# An antibody Fv against ribosomal protein bS20, mutant by mutant

The starting design is an antibody Fv that sits against a helical part of small ribosomal subunit protein bS20 from Planctomycetota, straddling a short loop. Every structure and effect on binding described here comes from computation, not experiment.

Target: MAHTKSALKRHRQSEKRNLRNRIAKSSVKSQIKKTLAAIEAGDLAMAKEAFRLATQQLDKAAKNRTIHPNEASRRKSRIARRIAALKK

Starting design: VH: QVQLVESGPALVKPTQTLTLTCSFSGFSLDDEGMGVSWIRQPPGKALEWLALIFYNDKKRYSSSLKTRLTISKDTSKSQVVLTMTNMDPVDTATYYCARSSLTAKRGSVNITLWGRGTLVTVSS VL: QPVLTQPPSASGTPGQRVTISCSGSSSNIGAYYVSWYQQVPGTAPKLLIYGNKYRPSGVPDRFSGSKSATSASLAISGLQSEDEADYYCAASDTSVPLSVVFGGGTKLTVL

Predicted complex (target, then binder):
């Protein structure tokens, strides 16, 4: 009885957490894609603005443990270098 | 966050000189590749590009209006100023300032964000 | 007279797909990226498409752009009543480096 009830509760909580993580990861992926598109188009202003939004979402995802903080830092660093290369 | 606001509205008489100030925030004209354009729109008509000033003080003007236009910036105040001489009733329009940036295609820009616009009326 | 040629008007019914053409030359659309602007009556223009086909954040994915040779096209799928606006194409032109030329605008009516 108690083991079955606990297992069901853990399953429901896991499903909720998985859905939130999928939504957050999809939002981050979409914003990174927009940032890379602006870099590909060579539009410095659009790239910087999209990167600011992507940074906000990456930082929030790392704080909430949706992604590992080291992954967020690596993605931000790689994108920042690509934007800097546009200036040259 | 990022915005541009034009001075005005203005009422000027024919032959007078128009001076418009664009005050902006959320970006800097010190940033490489950044600029501010002026565009106008007569009532019920199409958009017409007027002028551009870049971060490095490079300036460009509409070929048909270049003898009447002067653009300048004050980066410390986050302002761009457009002066247009010898105003005429046909110059009545909404005037916009807009953030512009270089693209990967050399010699080209994209207008990325527009101010709210300011009405300039030229009447005798 | 606008340098880029657009139809002066277009119309569609809710849910339909509408396209707006923009015709230029080798000195503008043929050389440079195309942008599209939406202007709701009484408001400032808003960037809708840049780099021929990219949407800035906040623009619904039912808006799409394309370019072929010296022409460009804006497509709006799943047309909605709030899409009723004026639409302008734009590009730089080699005649004045760093300039922008606009189309004459297309008034879209949602029936």
């Amino acid at each position: 009885m108690a083991h079955t009830k606990s297992a069901l509760k853990r399953h429901r909580q896991s499903e909720k957490r998985n859905l939130r993580n999928r939504i957050a990861k999809s939002s981050v992926k979409s914003q990174i894609k927009k940032t890379l598109a602006a870099i590909e188009a060579g539009d410095l202003a659009m790239a910087k603005e999209a990167f600011r939004l992507a940074t906000q979402q990456l930082d929030k995802a790392a704080k909430n443990r949706t992604i590992h903080p080291n992954e967020a830092s690596r993605r931000k660093s790689r994108i920042a270098r690509r934007i800097a290369a546009l200036k040259k | 966050q990022v915005q541009l606001v034009e001075s005005g509205p203005a009422l000027v008489k024919p032959t007078q000189t128009l001076t418009l100030t664009c005050s902006f925030s959320g970006f800097s004209l010190d940033d490489e590749g950044m600029g501010v354009s002026w565009i106008r729109q007569p009532p019920g008509k199409a958009l017409e590009w007027l002028a551009l000033i870049f971060y490095n003080d490079k300036k460009r003007y509409s070929s048909s209006l270049k003898t009447r236009l002067t653009i300048s910036k004050d980066t410390s105040k986050s302002q761009v100023v457009l002066t247009m001489t010898n105003m005429d009733p046909v110059d009545t329009a909404t005037y916009y300032c807009a953030r512009s940036s270089l693209t990967a295609k050399r010699g080209s820009v994209n207008i990325t964000l527009w101010g709210r616009g300011t009405l300039v009326t030229v009447s005798s | 007279q606008p340098v880029l040629t657009q139809p002066p008007s277009a119309s569609g019914t809710p849910g339909q797909r509408v396209t707006i053409s923009c015709s230029g030359s080798s000195s503008n659309i043929g050389a440079y990226y195309v942008s599209w602007y939406q202007q709701v009556p009484g408001t400032a223009p808003k960037l809708l498409i840049y780099g021929n086909k990219y949407r800035p954040s906040g623009v619904p994915d039912r808006f799409s752009g394309s370019k072929s040779a010296t022409s460009a096209s804006l497509a709006i799928s799943g047309l909605q009543s709030e899409d009723e606006a004026d639409y302008y194409c734009a590009a730089s032109d080699t005649s004045v480096p760093l300039s922008v030329v606009f189309g004459g605008g297309t008034k879209l009516t949602v029936l």

Numbering runs sequentially along each chain, without an antibody scheme. Binder residues carry the label VH or VL, and unlabelled residues belong to the target.

CDR-H3 meets the target's loop, where VH Ser101 and VH Asn110 hydrogen-bond to Asp43 and VH Ala104 makes a backbone hydrogen bond with Gly42. VL Tyr33, VL Tyr50 and VL Tyr54 gather around Ala41. Salt bridges join VH Arg99 to Glu49 and VH Asp31 to Lys48.

Each mutant is compared with the parent sequence, meaning the best design so far. A mutation is carried forward only where stated.

## VL p.Ser57Arg

Following VL p.Ser57Arg, the complex shows severely impaired predicted binding. This CDR-L2 serine hydrogen-bonds to Gln31, whereas the mutant cannot be placed reliably on the target. Arginine may bring a long, positive side chain too close to Lys34.

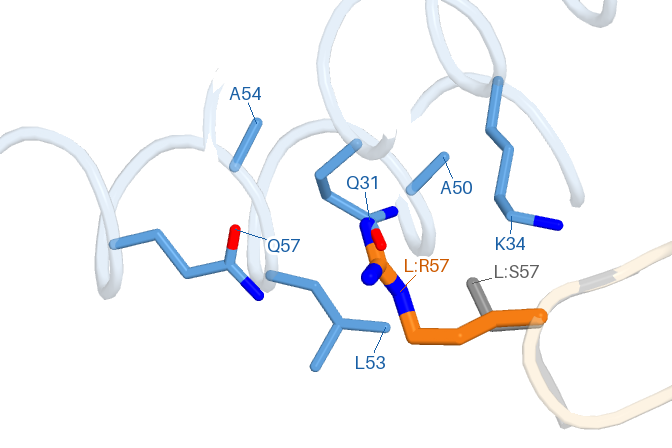
VL p.Ser57Arg is overlaid on the parent's pose near Gln31 and Lys34, with the old side chain gray, the new one orange and target residues blue. In every panel, a dashed line is a polar contact in that particular model; the description keeps to bonds found in a majority of the models.

## VH p.Met34Ile

Our calculations indicate that VH p.Met34Ile strongly disfavors complex formation. The CDR-H1 methionine rests against Ala45, and the mutant's contacts are uncertain. Isoleucine is also hydrophobic, but its shorter, branched shape may not fit the same space.

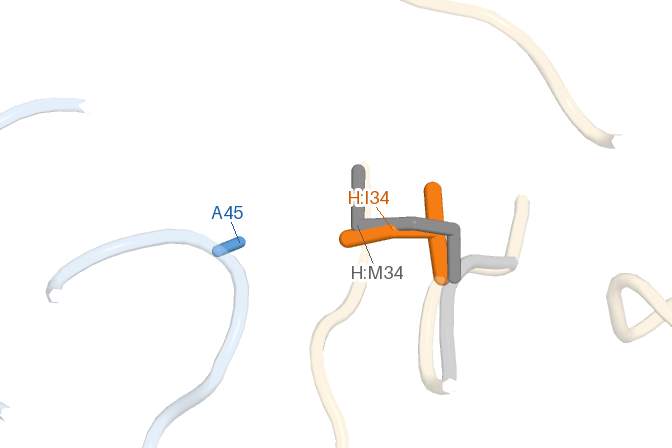
VH p.Met34Ile is overlaid on the parent's pose beside Ala45.

## VH p.Ser101Asp

For VH p.Ser101Asp, the computed verdict is a large loss. The serine bonds to Asp43 and touches Ala45. No dependable pose emerges with aspartate, which probably puts one negative charge against another.

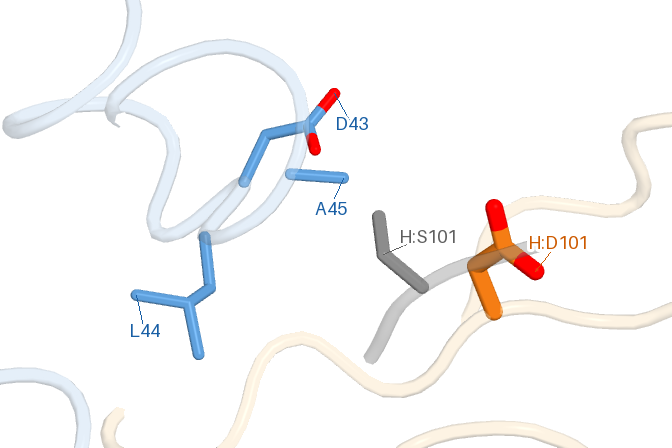
VH p.Ser101Asp is shown with Asp43, Leu44 and Ala45.

## VL p.Tyr50Leu

Judged against the parent sequence, VL p.Tyr50Leu confers diminished predicted binding. Although it is a framework residue, this tyrosine lies across Ala38, Ala41, Asp43 and Met46. The mutant's placement is uncertain, but leucine presumably covers less surface than the broad ring.

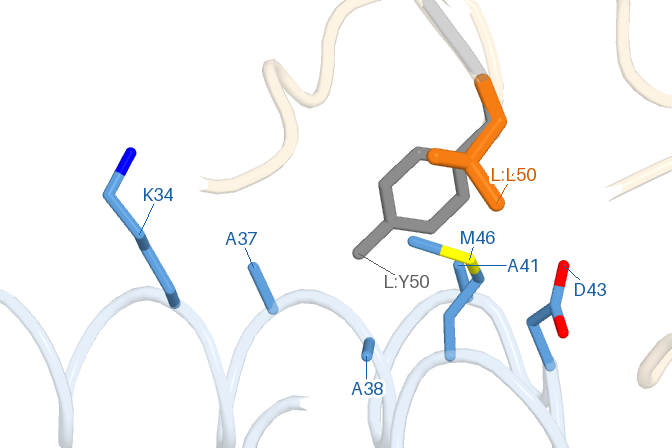
VL p.Tyr50Leu is overlaid on the parent's pose near Ala38, Ala41, Asp43 and Met46.

## VH p.Asn110Arg

The binder is changed by VH p.Asn110Arg, and a large predicted impairment follows. Asparagine hydrogen-bonds to Asp43, while the mutant finds no convincing pose. Arginine's charge suits an aspartate, so the likely difficulty is fitting its much longer side chain.

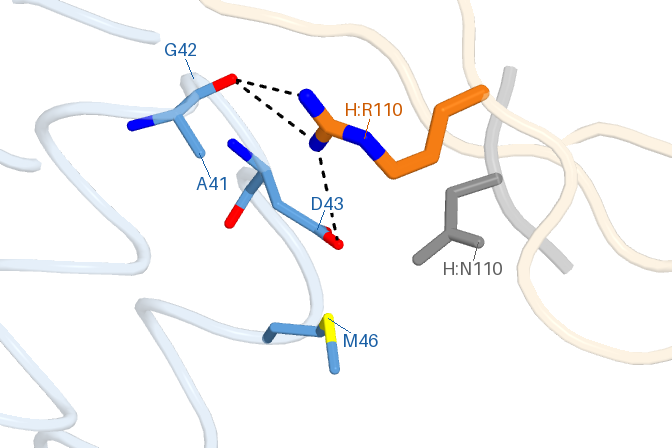
VH p.Asn110Arg is shown with Gly42, Asp43 and Met46.

## VH p.Thr103Asp

After VH p.Thr103Asp, modelled binding is much weaker. This CDR-H3 threonine only grazes Ala41 and Gly42, so its contacts hardly explain the drop. The mutant's pose is unresolved, though repulsion from nearby Asp43 is plausible.

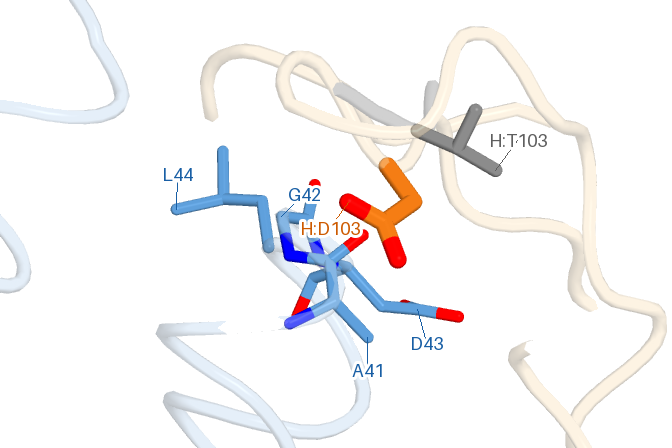
VH p.Thr103Asp is overlaid on the parent's pose near Ala41, Gly42 and Asp43.

## VH p.Ser101Thr

Our calculations indicate that VH p.Ser101Thr favors complex formation, and this mutant becomes the parent sequence. Threonine keeps both the Asp43 hydrogen bond and the Ala45 contact while adding a methyl group.

The surroundings shift. VH Glu32 now meets Leu44, VH Thr103 meets Asp43, and VL Ser57 meets Lys34. Meanwhile, VH Met34 leaves Ala45, VL Leu47 leaves Met46, and VL Tyr50 leaves Asp43. The benefit may come from this reseating, or from the branched side chain steadying CDR-H3.

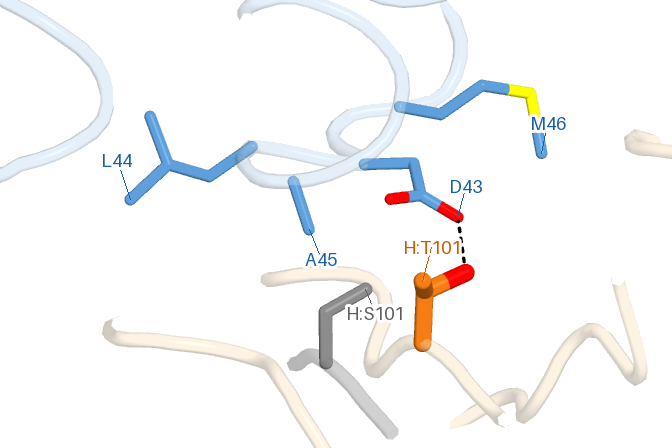
VH p.Ser101Thr is shown with Asp43, Leu44, Ala45 and Met46.

## VH p.Asn110Met

The verdict on VH p.Asn110Met is a steep predicted loss. Methionine cannot donate the side-chain hydrogen bond that asparagine offers Asp43, and it is longer. Either difference could explain why no reliable pose is found.

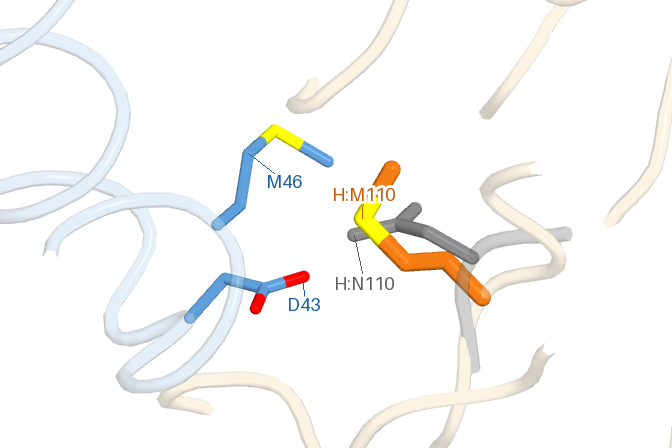
VH p.Asn110Met is overlaid on the parent's pose near Asp43 and Met46.

## VL p.Tyr54Asp

Relative to the parent sequence, VL p.Tyr54Asp greatly diminishes predicted binding. The CDR-L2 tyrosine covers Ala37, Glu40 and Ala41 and hydrogen-bonds to Glu40. The mutant's contacts are unclear, but aspartate probably sacrifices that coverage while repelling the glutamate.

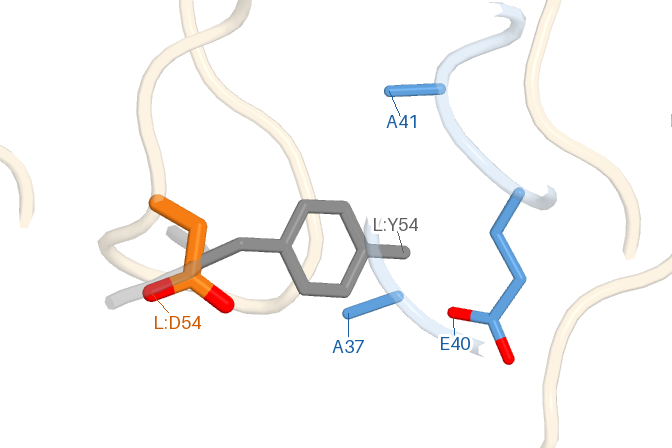
VL p.Tyr54Asp is shown with Ala37, Glu40 and Ala41.

## VL p.Ser57His

Changing the binder by VL p.Ser57His has little net effect on computed binding. Serine touches Lys34 in the current parent, whereas histidine hydrogen-bonds to Gln31. The exchange appears to be roughly even.

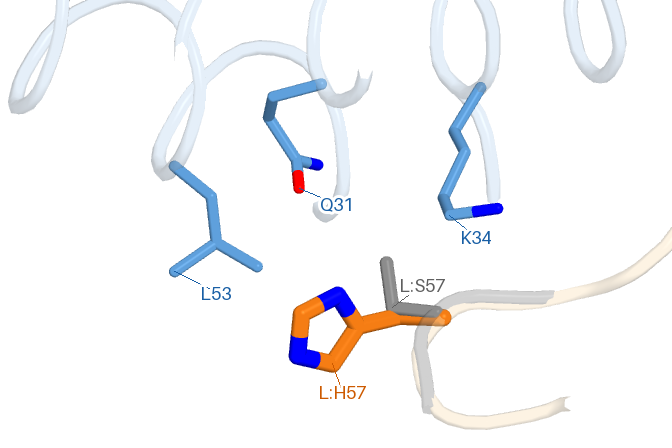
VL p.Ser57His is shown with Gln31, Lys34 and Leu53.

## VH p.Gly33Trp

Following VH p.Gly33Trp, predicted binding falls sharply. The glycine just brushes Ala45, and the mutant has no trustworthy pose. Tryptophan may crowd the interface or distort a CDR-H1 backbone shape that depends on glycine.

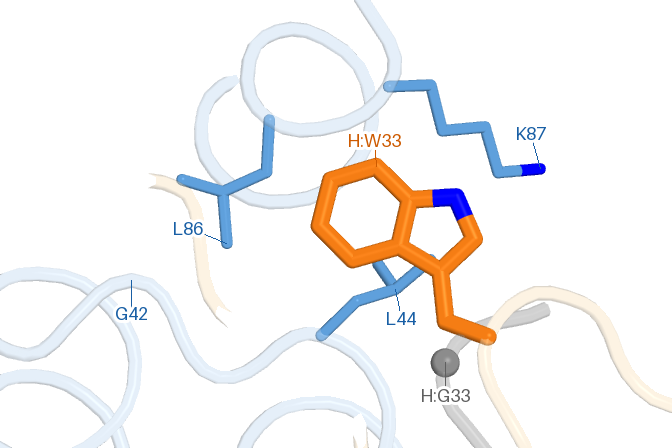
VH p.Gly33Trp is shown with Gly42, Leu44, Leu86 and Lys87.

## VH p.Thr103Tyr

Our calculations find VH p.Thr103Tyr about neutral toward complex formation. Threonine contacts Gly42 and Asp43, while tyrosine contacts Ala41 and Asp43. VL Tyr33 also gains a hydrogen bond to the Ala41 backbone. There seems to be room for a large, uncharged side chain, without a clear reward.

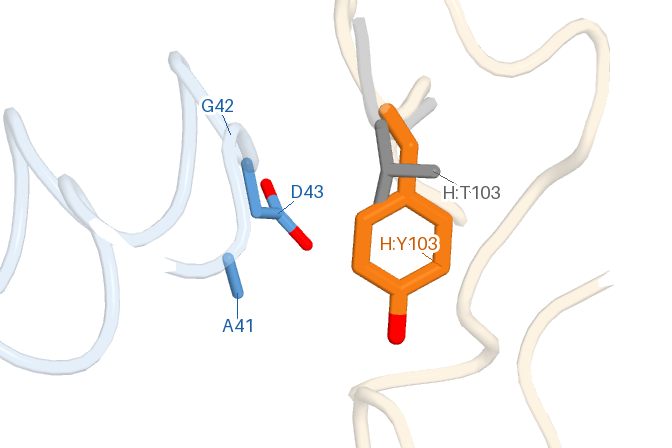
VH p.Thr103Tyr is shown with Ala41, Gly42 and Asp43.

## VH p.Asn110Val

For VH p.Asn110Val, the computed verdict is a heavy loss. Valine is compact but has no polar group to replace asparagine's bond to Asp43, and the pose is uncertain. Taken with arginine and methionine, this suggests that the position needs both modest size and a hydrogen-bond donor.

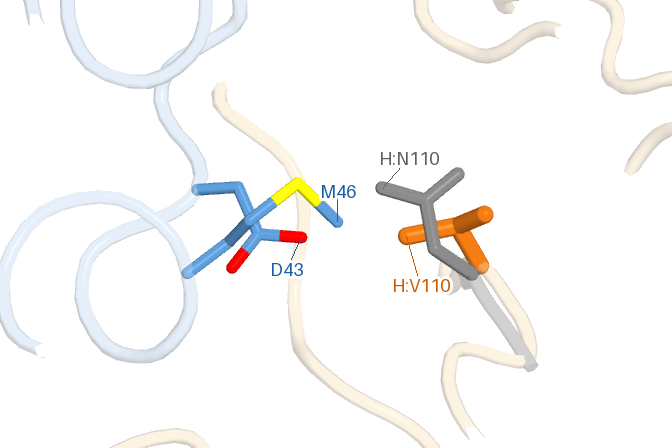
VH p.Asn110Val is overlaid on the parent's pose near Asp43 and Met46.

## VH p.Ala104Val

Judged against the parent sequence, VH p.Ala104Val confers improved predicted binding and is carried forward. The backbone hydrogen bond with Gly42 survives, and valine now also nestles against that residue. Because glycine has no side chain, it plausibly leaves a surface that valine covers better than alanine.

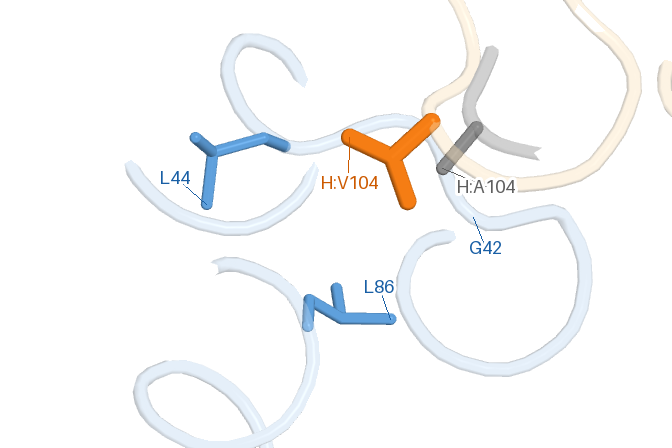
VH p.Ala104Val is shown with Gly42, Leu44 and Leu86.

## VH p.Arg99Lys

The binder is changed by VH p.Arg99Lys, with essentially no predicted effect. Both residues form a salt bridge from CDR-H3 to Glu49, suggesting that the positive charge matters more than the group carrying it.

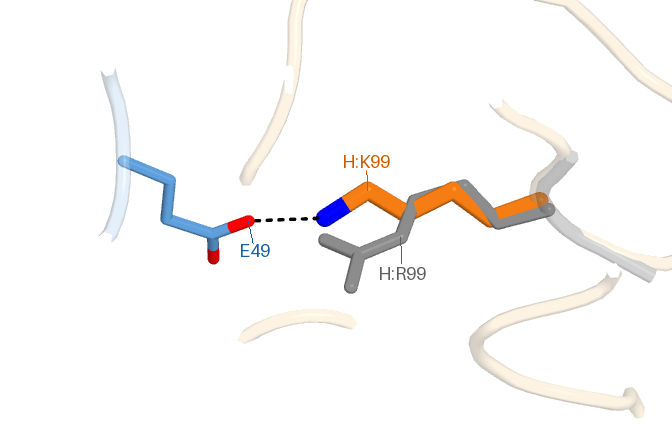
VH p.Arg99Lys is shown with Glu49.

## VL p.Tyr54Lys

Following VL p.Tyr54Lys, the complex shows impaired modelled binding. In the current parent, tyrosine lies on Ala37, Glu40 and Ala41. Lysine touches the same residues and adds a salt bridge to Glu40, while a close approach between positively charged VL Arg55 and Lys33 disappears. These contacts do not explain the loss. Perhaps a flexible chain covers the alanines less well than a flat ring.

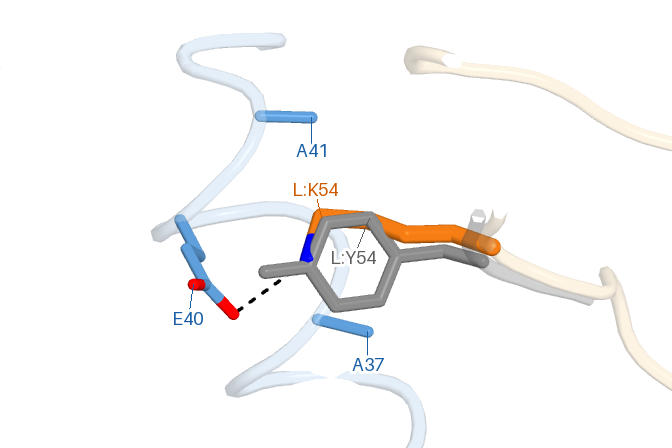
VL p.Tyr54Lys is shown with Ala37, Glu40 and Ala41.

## VL p.Ser57Gln

Our calculations indicate that VL p.Ser57Gln is roughly neutral. Serine now only skims Lys34, whereas glutamine rests against it and hydrogen-bonds to Gln31. These contacts may merely repay the cost of displacing water and ordering a longer side chain.

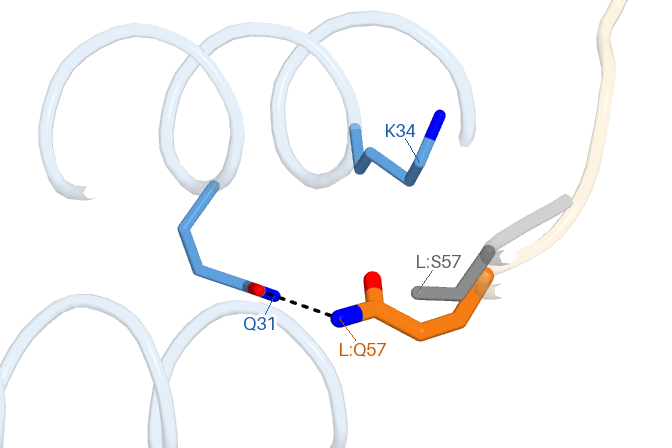
VL p.Ser57Gln is shown with Gln31 and Lys34.

## The resulting design and what the target wants

The best design combines VH p.Ser101Thr with VH p.Ala104Val. Its predicted binding ranks far above that of the start, with moderate confidence in the modelled interface.

Final design: VH: QVQLVESGPALVKPTQTLTLTCSFSGFSLDDEGMGVSWIRQPPGKALEWLALIFYNDKKRYSSSLKTRLTISKDTSKSQVVLTMTNMDPVDTATYYCARSTLTVKRGSVNITLWGRGTLVTVSS VL: QPVLTQPPSASGTPGQRVTISCSGSSSNIGAYYVSWYQQVPGTAPKLLIYGNKYRPSGVPDRFSGSKSATSASLAISGLQSEDEADYYCAASDTSVPLSVVFGGGTKLTVL

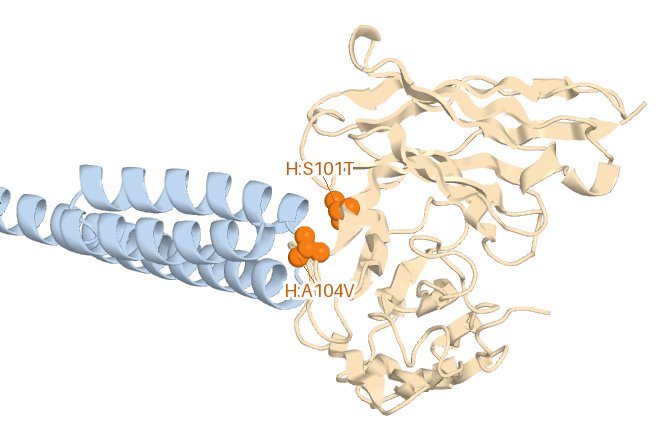
The final complex has the target in pale blue and the binder in pale orange, with side chains that differ from the start as orange spheres.

The predictions favor a close CDR-H3 fit around Gly42 and Asp43. That means compact, uncharged hydrogen-bond donors at VH 101 and VH 110, namely threonine and asparagine, with valine at VH 104. They also favor tyrosines at VL 50 and VL 54 over the patch formed by Ala37, Ala38 and Ala41. Either arginine or lysine serves at VH 99, opposite Glu49.

VH 103 tolerates tyrosine, and VL 57 tolerates histidine or glutamine, without clear gain. The predictions argue against aspartate near Glu40 or Asp43, arginine at VL 57, and long or nonpolar replacements for VH Asn110. In CDR-H1, they favor keeping glycine over tryptophan at VH 33 and methionine over isoleucine at VH 34.